The target is a protein from a Candidatus Bathyarchaeota archaeon that contains a cobalamin-independent methionine synthase (MetE) C-terminal/archaeal domain. The site is formed mostly by loops and short stretches of helix, and it mixes nonpolar side chains, exposed backbone and charged groups. The binder is a helical miniprotein of 66 residues.

Target sequence, possibly one domain of the protein: MKRTVIGSFPRFAEDLRSAIRAAVDLQLRNGVQIVSDGEQRFDMIRYFKQIPGLEEGHKGLRVGGKIRPMKRVDEFYKIKECGLVKDYLQSLGLSDVKVKISVTGPVTLGVTCAANGVKHYRGILDQDLYRDLSDALSPIIDELLRLGSLVQIDEPGISSGFMEPNRAVKIVNYMISGLSHLPKGFKGLSAHICGNLTKIEGLTSELLKLNVKTLSFAFSGEAGRRNLSAINKELFESSKKSLGIGCASVTARKLAEVDSIERILETAKKAVDKVGLRNVAYFHPDCGLKGASVEVVDAILHRLKVATEKLGRLLNGP

Starting binder: MFVELDTDDYEEKRERLREALMEYFEDALEDLFGGGDGEASEFFNEEFLENVVDRLADEILEMLEE

Here is the predicted structure of the unmutated complex.
């Protein structure tokens, strides 16, 4: 079991290199064991403006033409920024610290961009859009894996219900089928699905068909508490997948609102009890941390560390 | 979801379908937007829902006329 994050952090500095290093420093000093770049450059959608066919529009990124893979995938922002994180870790003597890079999946990327405008394709329901996005994203993910990064596929759009879950899973699995550097058992891939798992009948069962090793879900607060009813030990054992436990709320905007260590411990313990300790891969905040101040993020990660260390002692005790 | 489209007025068909789609997605998107879970809330807001529903309504009506 490892402490990690979902990906995004508040911006730490105007200079991008300095911002990335500060995000890594905050994670390391709070005992995060699998670190992210903090998504310091852009939001989770805007990163993909480099993909031919996607273009900056009035309300954000939109579908401006036929989607094609980048000619030089090594020029993709997140691949360069993965390199910056790895170089920084090496300079600190921490080359063994794993890096996890978040990549927005084809369903979410397609729906959010098509909502802002669609050219070339028939519209937001055109299956060719999602196939072409998958073909464009696959080489990016493959290069991150080749470089030794873990990759988290972010698909909050799947829990929205705009697309049937089985179709959404097929689209993501098509993207994954193009990978040549994926270790056996899909080790190295996770998916983060934000939102309520109970609103769509059978959603968790469909998500467990994703060709990833780990599924990260949110369990904090009233909405997250409902997600406990959507998981059980048999689901994870029969699929041979692991759970990432979101056990610290990310909604706090000031210190007084941050979940107590006891609340985080209780949330984490309930999720462990539901799926069994052997099926747990991660503890992390529920979602990205971009909406909180640096001070609040520091408190969230510190309390996550203390709570999960206490839980580790309780589960490993005499 | 059930929607009556028994009118010849395209704009009325579109509005009925739009309202049904809004109702259908409201709870799922409320949970996604609610609580300010920073990663998703910038994109899955009310404006996003309105834009997606508008496009879905047009696309569904176009498919039905094929």
């Amino acid at each position: 079991m490892k402490r990690t994050v979902i990906g995004s952090f508040p911006r730490f500095a105007e200079d991008l290199r300095s911002a990335i290093r500060a995000a890594v420093d905050l994670q390391l000093r709070n005992g995060v064991q699998i670190v992210s770049d903090g998504e310091q450059r852009f939001d989770m959608i805007r990163y993909f403006k480099q993909i031919p066919g996607l273009e900056e529009g009035h309300k954000g990124l939109r579908v401006g033409g036929k989607i094609r893979p980048m000619k030089r995938v090594d020029e993709f922002y997140k691949i360069k920024e993965c390199g910056l994180v790895k170089d920084y870790l090496q300079s600190l003597g921490l080359s063994d610290v794993k890096v996890k890079i978040s990549v927005t999946g084809p369903v979410t990327l397609g729906v959010t961009c098509a909502a802002n405008g669609v050219k070339h394709y028939r519209g937001i329901l055109d299956q060719d859009l999602y196939r072409d996005l998958s073909d464009a994203l696959s080489p990016i993910i493959d290069e991150l894996l080749r470089l030794g990064s873990l990759v988290q596929i972010d698909e909050p759009g799947i829990s929205s219900g705009f697309m049937e879950p089985n179709r959404a899973v097929k689209i993501v699995n098509y993207m994954i089928s193009g990978l040549s550097h994926l270790p056996k058992g899909f080790k190295g891939l996770s998916a983060h699905i934000c939102g309520n798992l109970t609103k769509i009948e059978g959603l968790t069962s469909e998500l467990l068909k994703l060709n990833v090793k780990t599924l990260s879900f949110a369990f904090s607060g009233e909405a997250g508490r409902r997600n406990l009813s959507a998981i059980n030990k048999e689901l994870f054992e029969s699929s041979k997948k692991s759970l990432g436990i979101g056990c610290a709320s990310v909604t706090a905007r000031k210190l007084a609102e941050v979940d107590s260590i006891e609340r985080i411990l209780e949330t984490a313990k309930k999720a462990v009890d539901k799926v069994g300790l052997r099926n747990v891969a991660y503890f992390h905040p529920d979602c990205g941390l971009k909406g909180a101040s640096v001070e609040v993020v520091d408190a969230i990660l510190h309390r996550l560390k203390v709570a999960t260390e206490k839980l580790g002692r309780l589960l490993n005790g005499p | 979801m059930f929607v009556e489209l028994d009118t010849d007025d395209y704009e009325e068909k579109r509005e009925r379908l739009r309202e049904a789609l809004m109702e259908y997605f409201e709870d799922a998107l409320e949970d996604l937007f609610g609580g300010g879970d920073g990663e998703a809330s910038e994109f899955f807001n009310e404006e996003f829902l309105e834009n997606v529903v508008d496009r879905l309504a047009d696309e569904i009506l176009e498919m039905l006329e094929e």

All structures and binding outcomes here are computed, and none has been checked by experiment. Each trial makes its replacements in the binder and is compared with the baseline, the best design up to that point.

Trial 1 makes L56→V in the third helix, where the leucine rests against target I124, L125 and F162. The predicted verdict for binding is no appreciable change, and the baseline stays. The shorter valine reaches only F162, which suggests that the leucine's extra reach adds little.

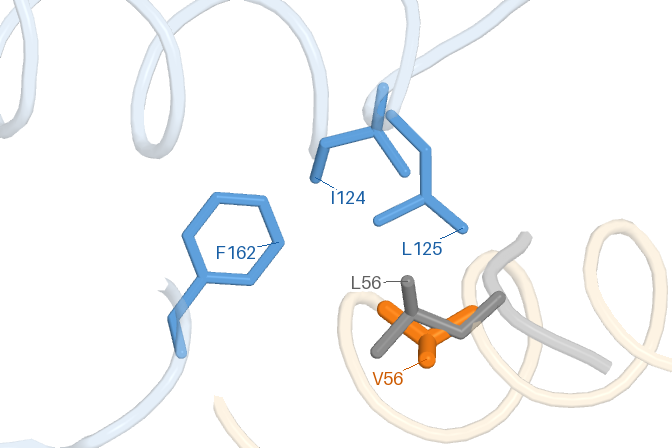
L56→V beside target I124, L125 and F162, with the old side chain gray, the new one orange and the target's residues blue. Dashes in these pictures mark polar contacts in a single prediction; the description keeps to bonds found in a majority of the models.

Trial 2 makes L29→A in the first helix, at a leucine that lies against target S160 and F162. This change is not expected to alter affinity appreciably and is not kept. Alanine has no consistent contact, but binder F44 now meets target F162 and may compensate.

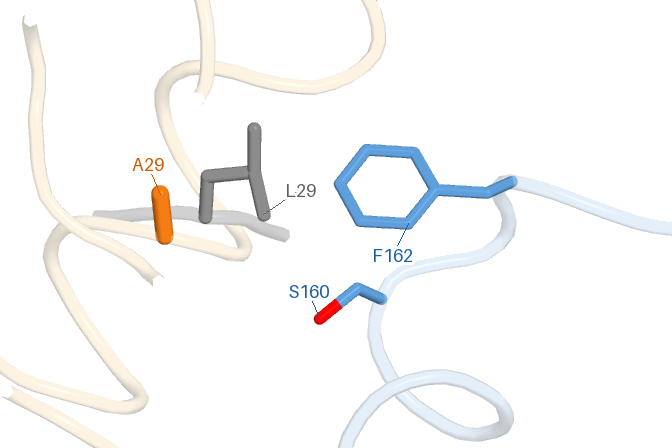
L29→A with target S160 and F162.

Trial 3 combines G35→M, at a first-helix glycine that only grazes target T251, with N51→R, at a third-helix asparagine resting on target A115. The pair appears to improve modelled binding and enters the baseline. Methionine settles against target G195 and A223, while arginine hydrogen-bonds to target N116 despite lying against the like-charged target K59. Filling empty space and adding a hydrogen bond are both plausible gains, and neither can be credited alone.

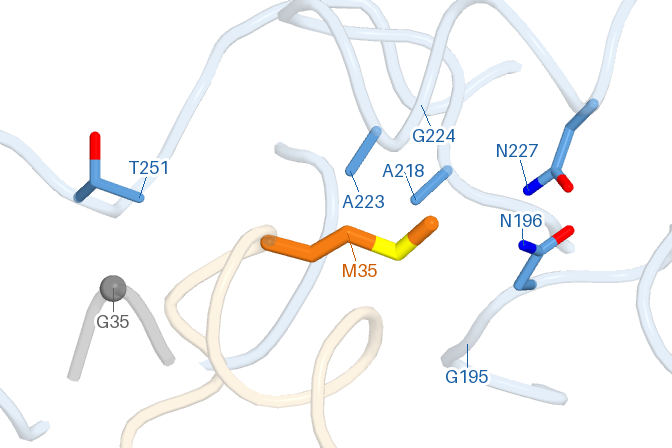
G35→M near target G195, A223 and T251, with the old binder laid onto the new pose.

Trial 4 combines D37→E and F43→Y. The loop aspartate sits against target C194 and C287, and the second-helix phenylalanine against target D43, M44 and I45. With both introduced, the predicted verdict is severe impairment, and the baseline stands. Glutamate finds no stable partner, and tyrosine hydrogen-bonds to target D43 but leaves M44. Binder F44 and F48 also lose target F162, so either larger side chain may be displacing its neighbors.

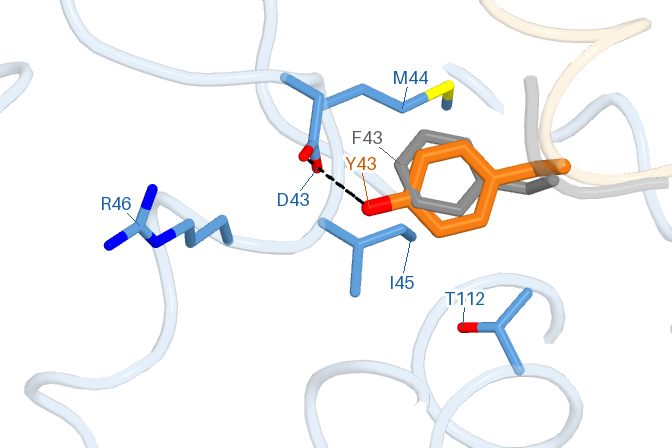
F43→Y with target D43, M44 and I45.

Trial 5 makes E47→K in the third helix, where the glutamate is only in marginal contact with target K59. The change greatly decreases predicted affinity and is dropped. The variant cannot be placed on the target with confidence. Repulsion is a likely cause, since the new positive charge would join target K59 and binder R51.

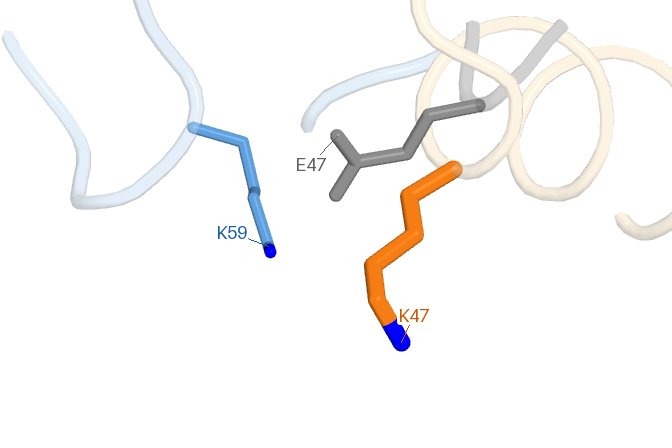
E47→K near target K59, with the variant laid onto the earlier design's pose.

Trial 6 makes A28→R in the first helix, where alanine just brushes target S160. The replacement appears to improve computed binding and is carried forward. Arginine lies along target S160 and hydrogen-bonds to the backbone of target K199. Its length probably lets it reach a carbonyl that alanine leaves unused.

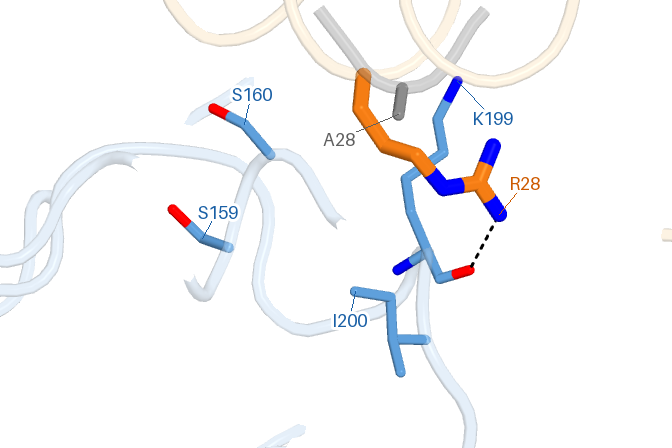
A28→R with target S159, S160, K199 and I200.

Trial 7 makes F25→R, at a first-helix phenylalanine that covers target G161 and F162. If it is introduced, binding is predicted to suffer badly, so the baseline is retained. Arginine holds no lasting contact, and binder D27 loses its salt bridge to target K199. A flexible, charged side chain is probably a poor substitute for a ring on this nonpolar surface.

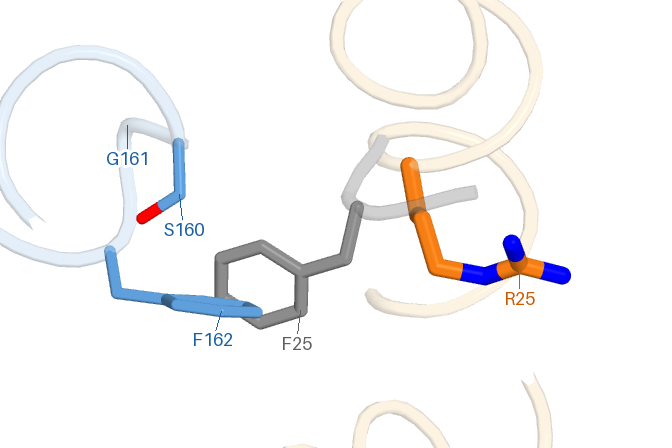
F25→R with target S160, G161 and F162.

Trial 8 combines R55→I and I60→N in the third helix. The arginine hydrogen-bonds to the backbone of target A114 and A115 and leans on A115 and I124, while the isoleucine skims target L125. Together the changes decrease expected affinity and are set aside. I55 keeps only target I124, and N60 remains peripheral. Losing the arginine's hydrogen bonds is the likelier cause, although binder R51 takes over the one to target A115 and neither replacement is tested alone.

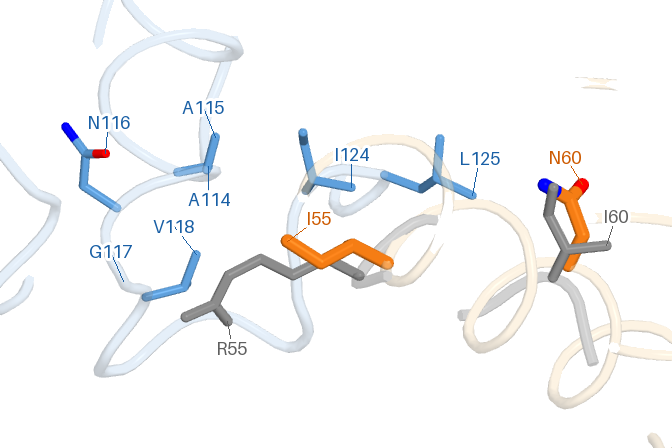
R55→I and I60→N with target A114, A115, I124 and L125.

Trial 9 makes E47→D, at a glutamate with no persistent target contact in the current baseline. It appears to have no real effect on predicted binding and is not adopted. Aspartate forms a salt bridge with target K59, while the one between binder E66 and target R122 disappears. Taken with trial 5, this suggests that the sign of the charge matters more here than a particular ion pair.

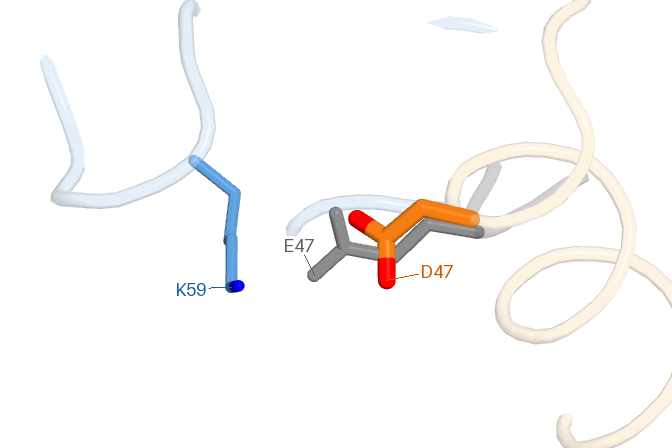
E47→D with target K59.

Trial 10 combines D37→E, at the aspartate next to target C287, with E59→F in the third helix. That glutamate lies across target G123, I124 and L125 and hydrogen-bonds to the backbone of the latter two. The computed verdict for binding is a large impairment, and neither replacement is kept. E37 turns to target T251 and forms a salt bridge with R253, while F59 rests on target R122, G123 and L125 without hydrogen bonds. Those lost bonds may explain the result, but D37→E also features in trial 4 and could share responsibility.

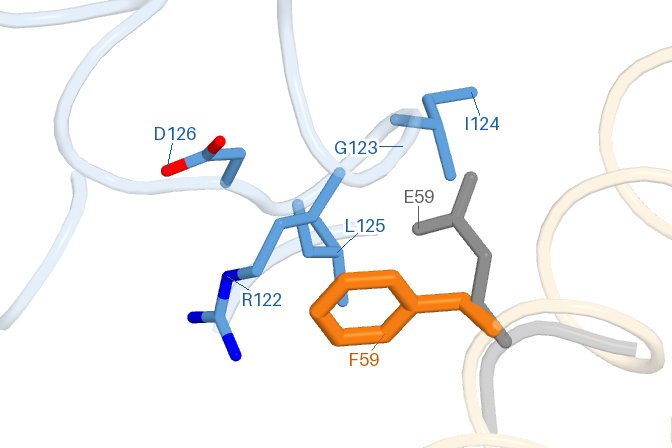
E59→F with target R122, G123, I124 and L125.

Trial 11 makes E39→M in the second helix. The glutamate touches target D43 and M44 and hydrogen-bonds to the M44 backbone, but sits close to the like charges of target E39 and D43. The change leaves predicted affinity about where it was, and the baseline stays. Methionine contacts target D43 and K290, so relief from repulsion may roughly cancel the lost hydrogen bond.

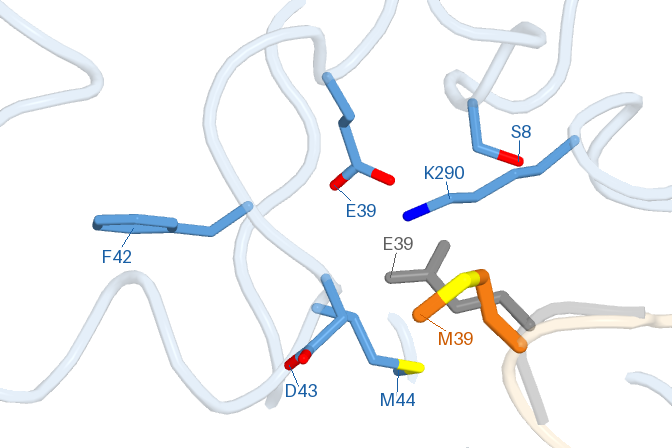
E39→M with target E39, D43, M44 and K290.

Trial 12 makes L29→K, at the leucine that now touches only target S160. It appears to impair modelled binding and is discarded. Lysine makes no regular contact, and binder D27, L32 and L49 lose packing against target K199, C194 and F162, respectively. Because alanine is tolerated here, the cost probably comes from placing a long, charged side chain near a nonpolar patch.

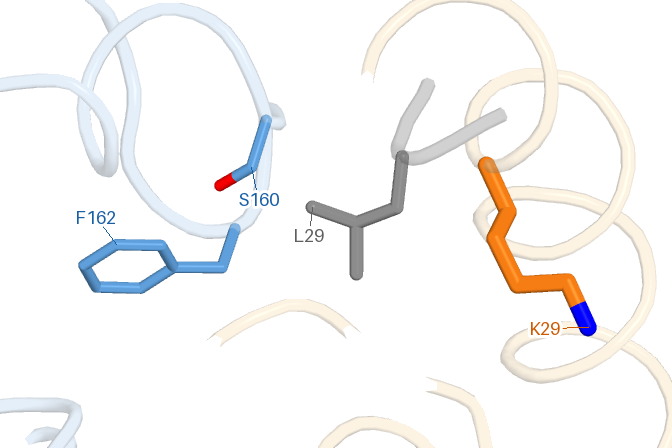
L29→K with target S160 and F162.

Trial 13 combines M35→I and E59→L. The methionine lies against target G195 and A223, and the glutamate holds the backbone of target I124 and L125. If both are introduced, the predicted verdict is a major impairment, so the baseline is unchanged. No reliable binding arrangement emerges. Branched isoleucine may fit poorly where methionine extends, and leucine cannot make the glutamate's hydrogen bonds, but the two effects cannot be separated.

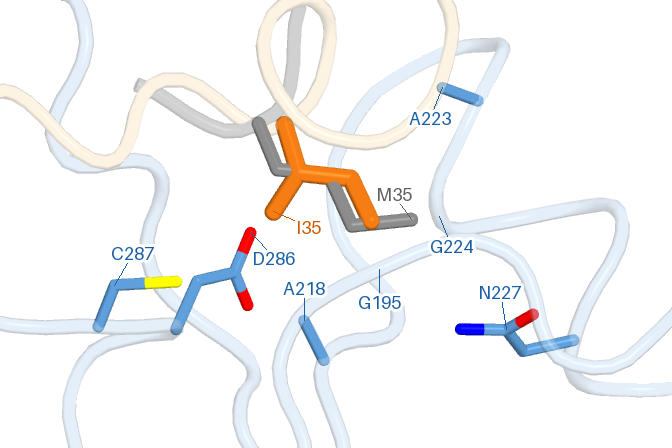
M35→I with target G195, A218 and A223.

Trial 14 makes F43→I, at the phenylalanine lying on target D43, M44 and I45. The change increases computed affinity and joins the baseline. Isoleucine touches the same residues, and binder D31 moves against target K199. The contacts do not clearly explain the gain, though a compact side chain may simply fit better than a ring.

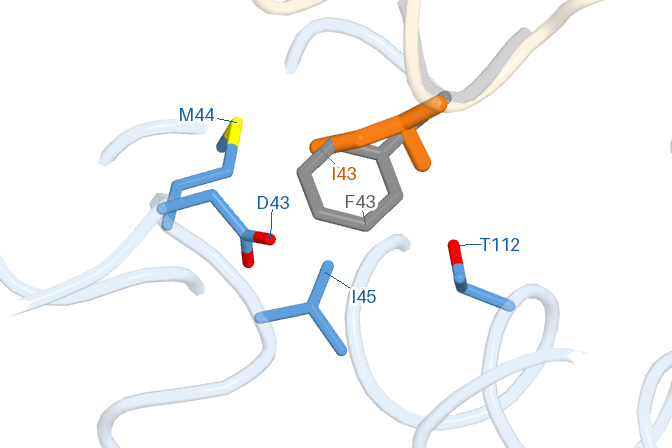
F43→I with target D43, M44 and I45.

Trial 15 makes G38→V in the second helix, where glycine scarcely reaches target G291. It appears to improve predicted binding and is retained. Valine sits against G291, binder E42 gains a salt bridge with target K290, and binder L49 regains target F162. The added side chain probably fills a small gap and may also stiffen this segment.

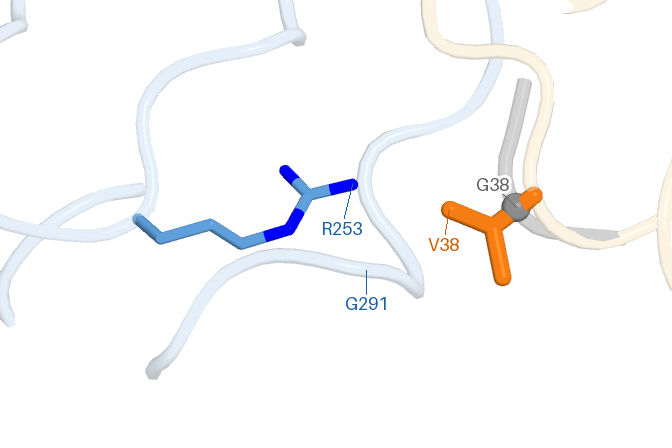
G38→V with target R253 and G291.

Trial 16 makes D27→Q in the first helix. The aspartate lies against target K199, forming a salt bridge and a hydrogen bond from its own backbone. The expected verdict for binding is essentially no change, and the baseline stays. Glutamine keeps only the backbone bond. The salt bridge seems dispensable, perhaps because binder D31 also pairs with that lysine.

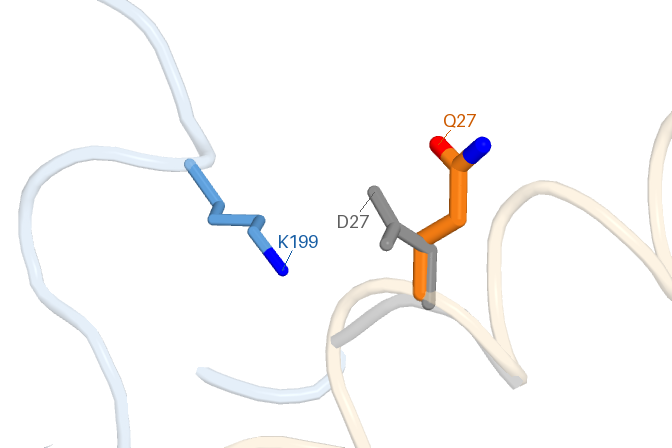
D27→Q with target K199.

Trial 17 makes G34→D, at a first-helix glycine on the fringe of target T251. The change does not noticeably alter predicted affinity and is not kept. Aspartate is just as peripheral and probably faces mostly solvent.

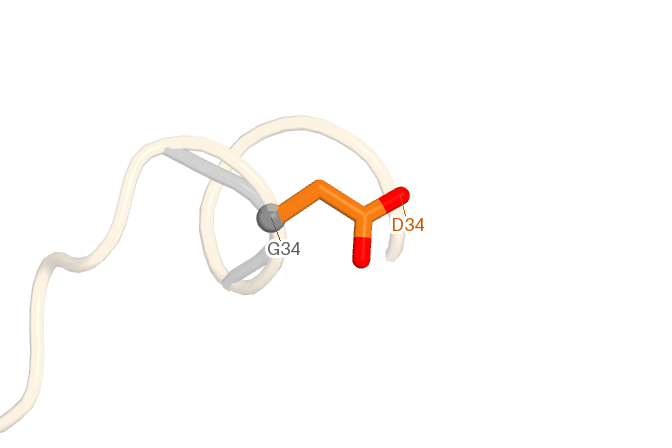
G34→D, with no target residue close enough to be drawn.

The best design overall comes from trial 15 and carries A28→R, G35→M, G38→V, F43→I and N51→R. Its interface is modelled with confidence, and its predicted binding is far better than that of the starting binder.

Final binder: MFVELDTDDYEEKRERLREALMEYFEDRLEDLFGMGDVEASEIFNEEFLERVVDRLADEILEMLEE

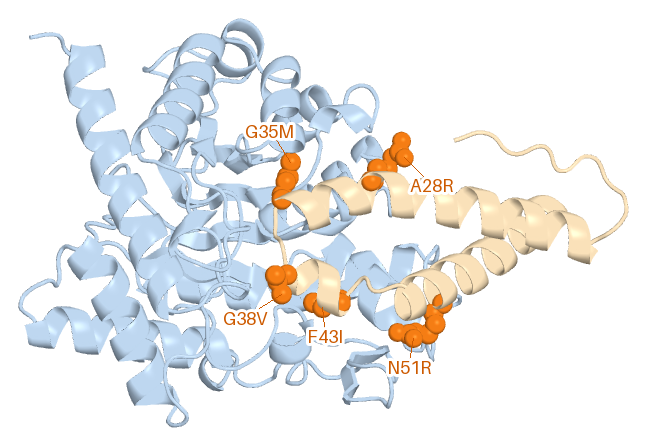
The final complex, with the target pale blue, the binder pale orange and the side chains that differ from the start as orange spheres.

Against this target, the predictions favor nonpolar cover for the patch around target G161 and F162, supplied by binder F25, F44, F48 and L49. They also favor a compact isoleucine at binder position 43 against target M44 and I45, and valine at 38 against target G291. Methionine at 35 lies against target C194, G195, A218 and A223, although its predicted benefit is seen only together with R51.

Exposed target backbone appears to call for long, hydrogen-bonding side chains: binder R28 at target K199, R55 at target A114 and A115, and E59 at target I124 and L125. The evidence is direct for R28 but comes from paired replacements for the other two.

The predictions disfavor positive charge at binder positions 25, 29 and 47. Paired trials also counsel caution about lengthening D37, putting tyrosine at 43 or isoleucine at 35, and making 55 or 59 nonpolar. Binder positions 27, 34, 39 and 56 tolerate the replacements tried, and a new salt bridge is not by itself enough to improve predicted binding.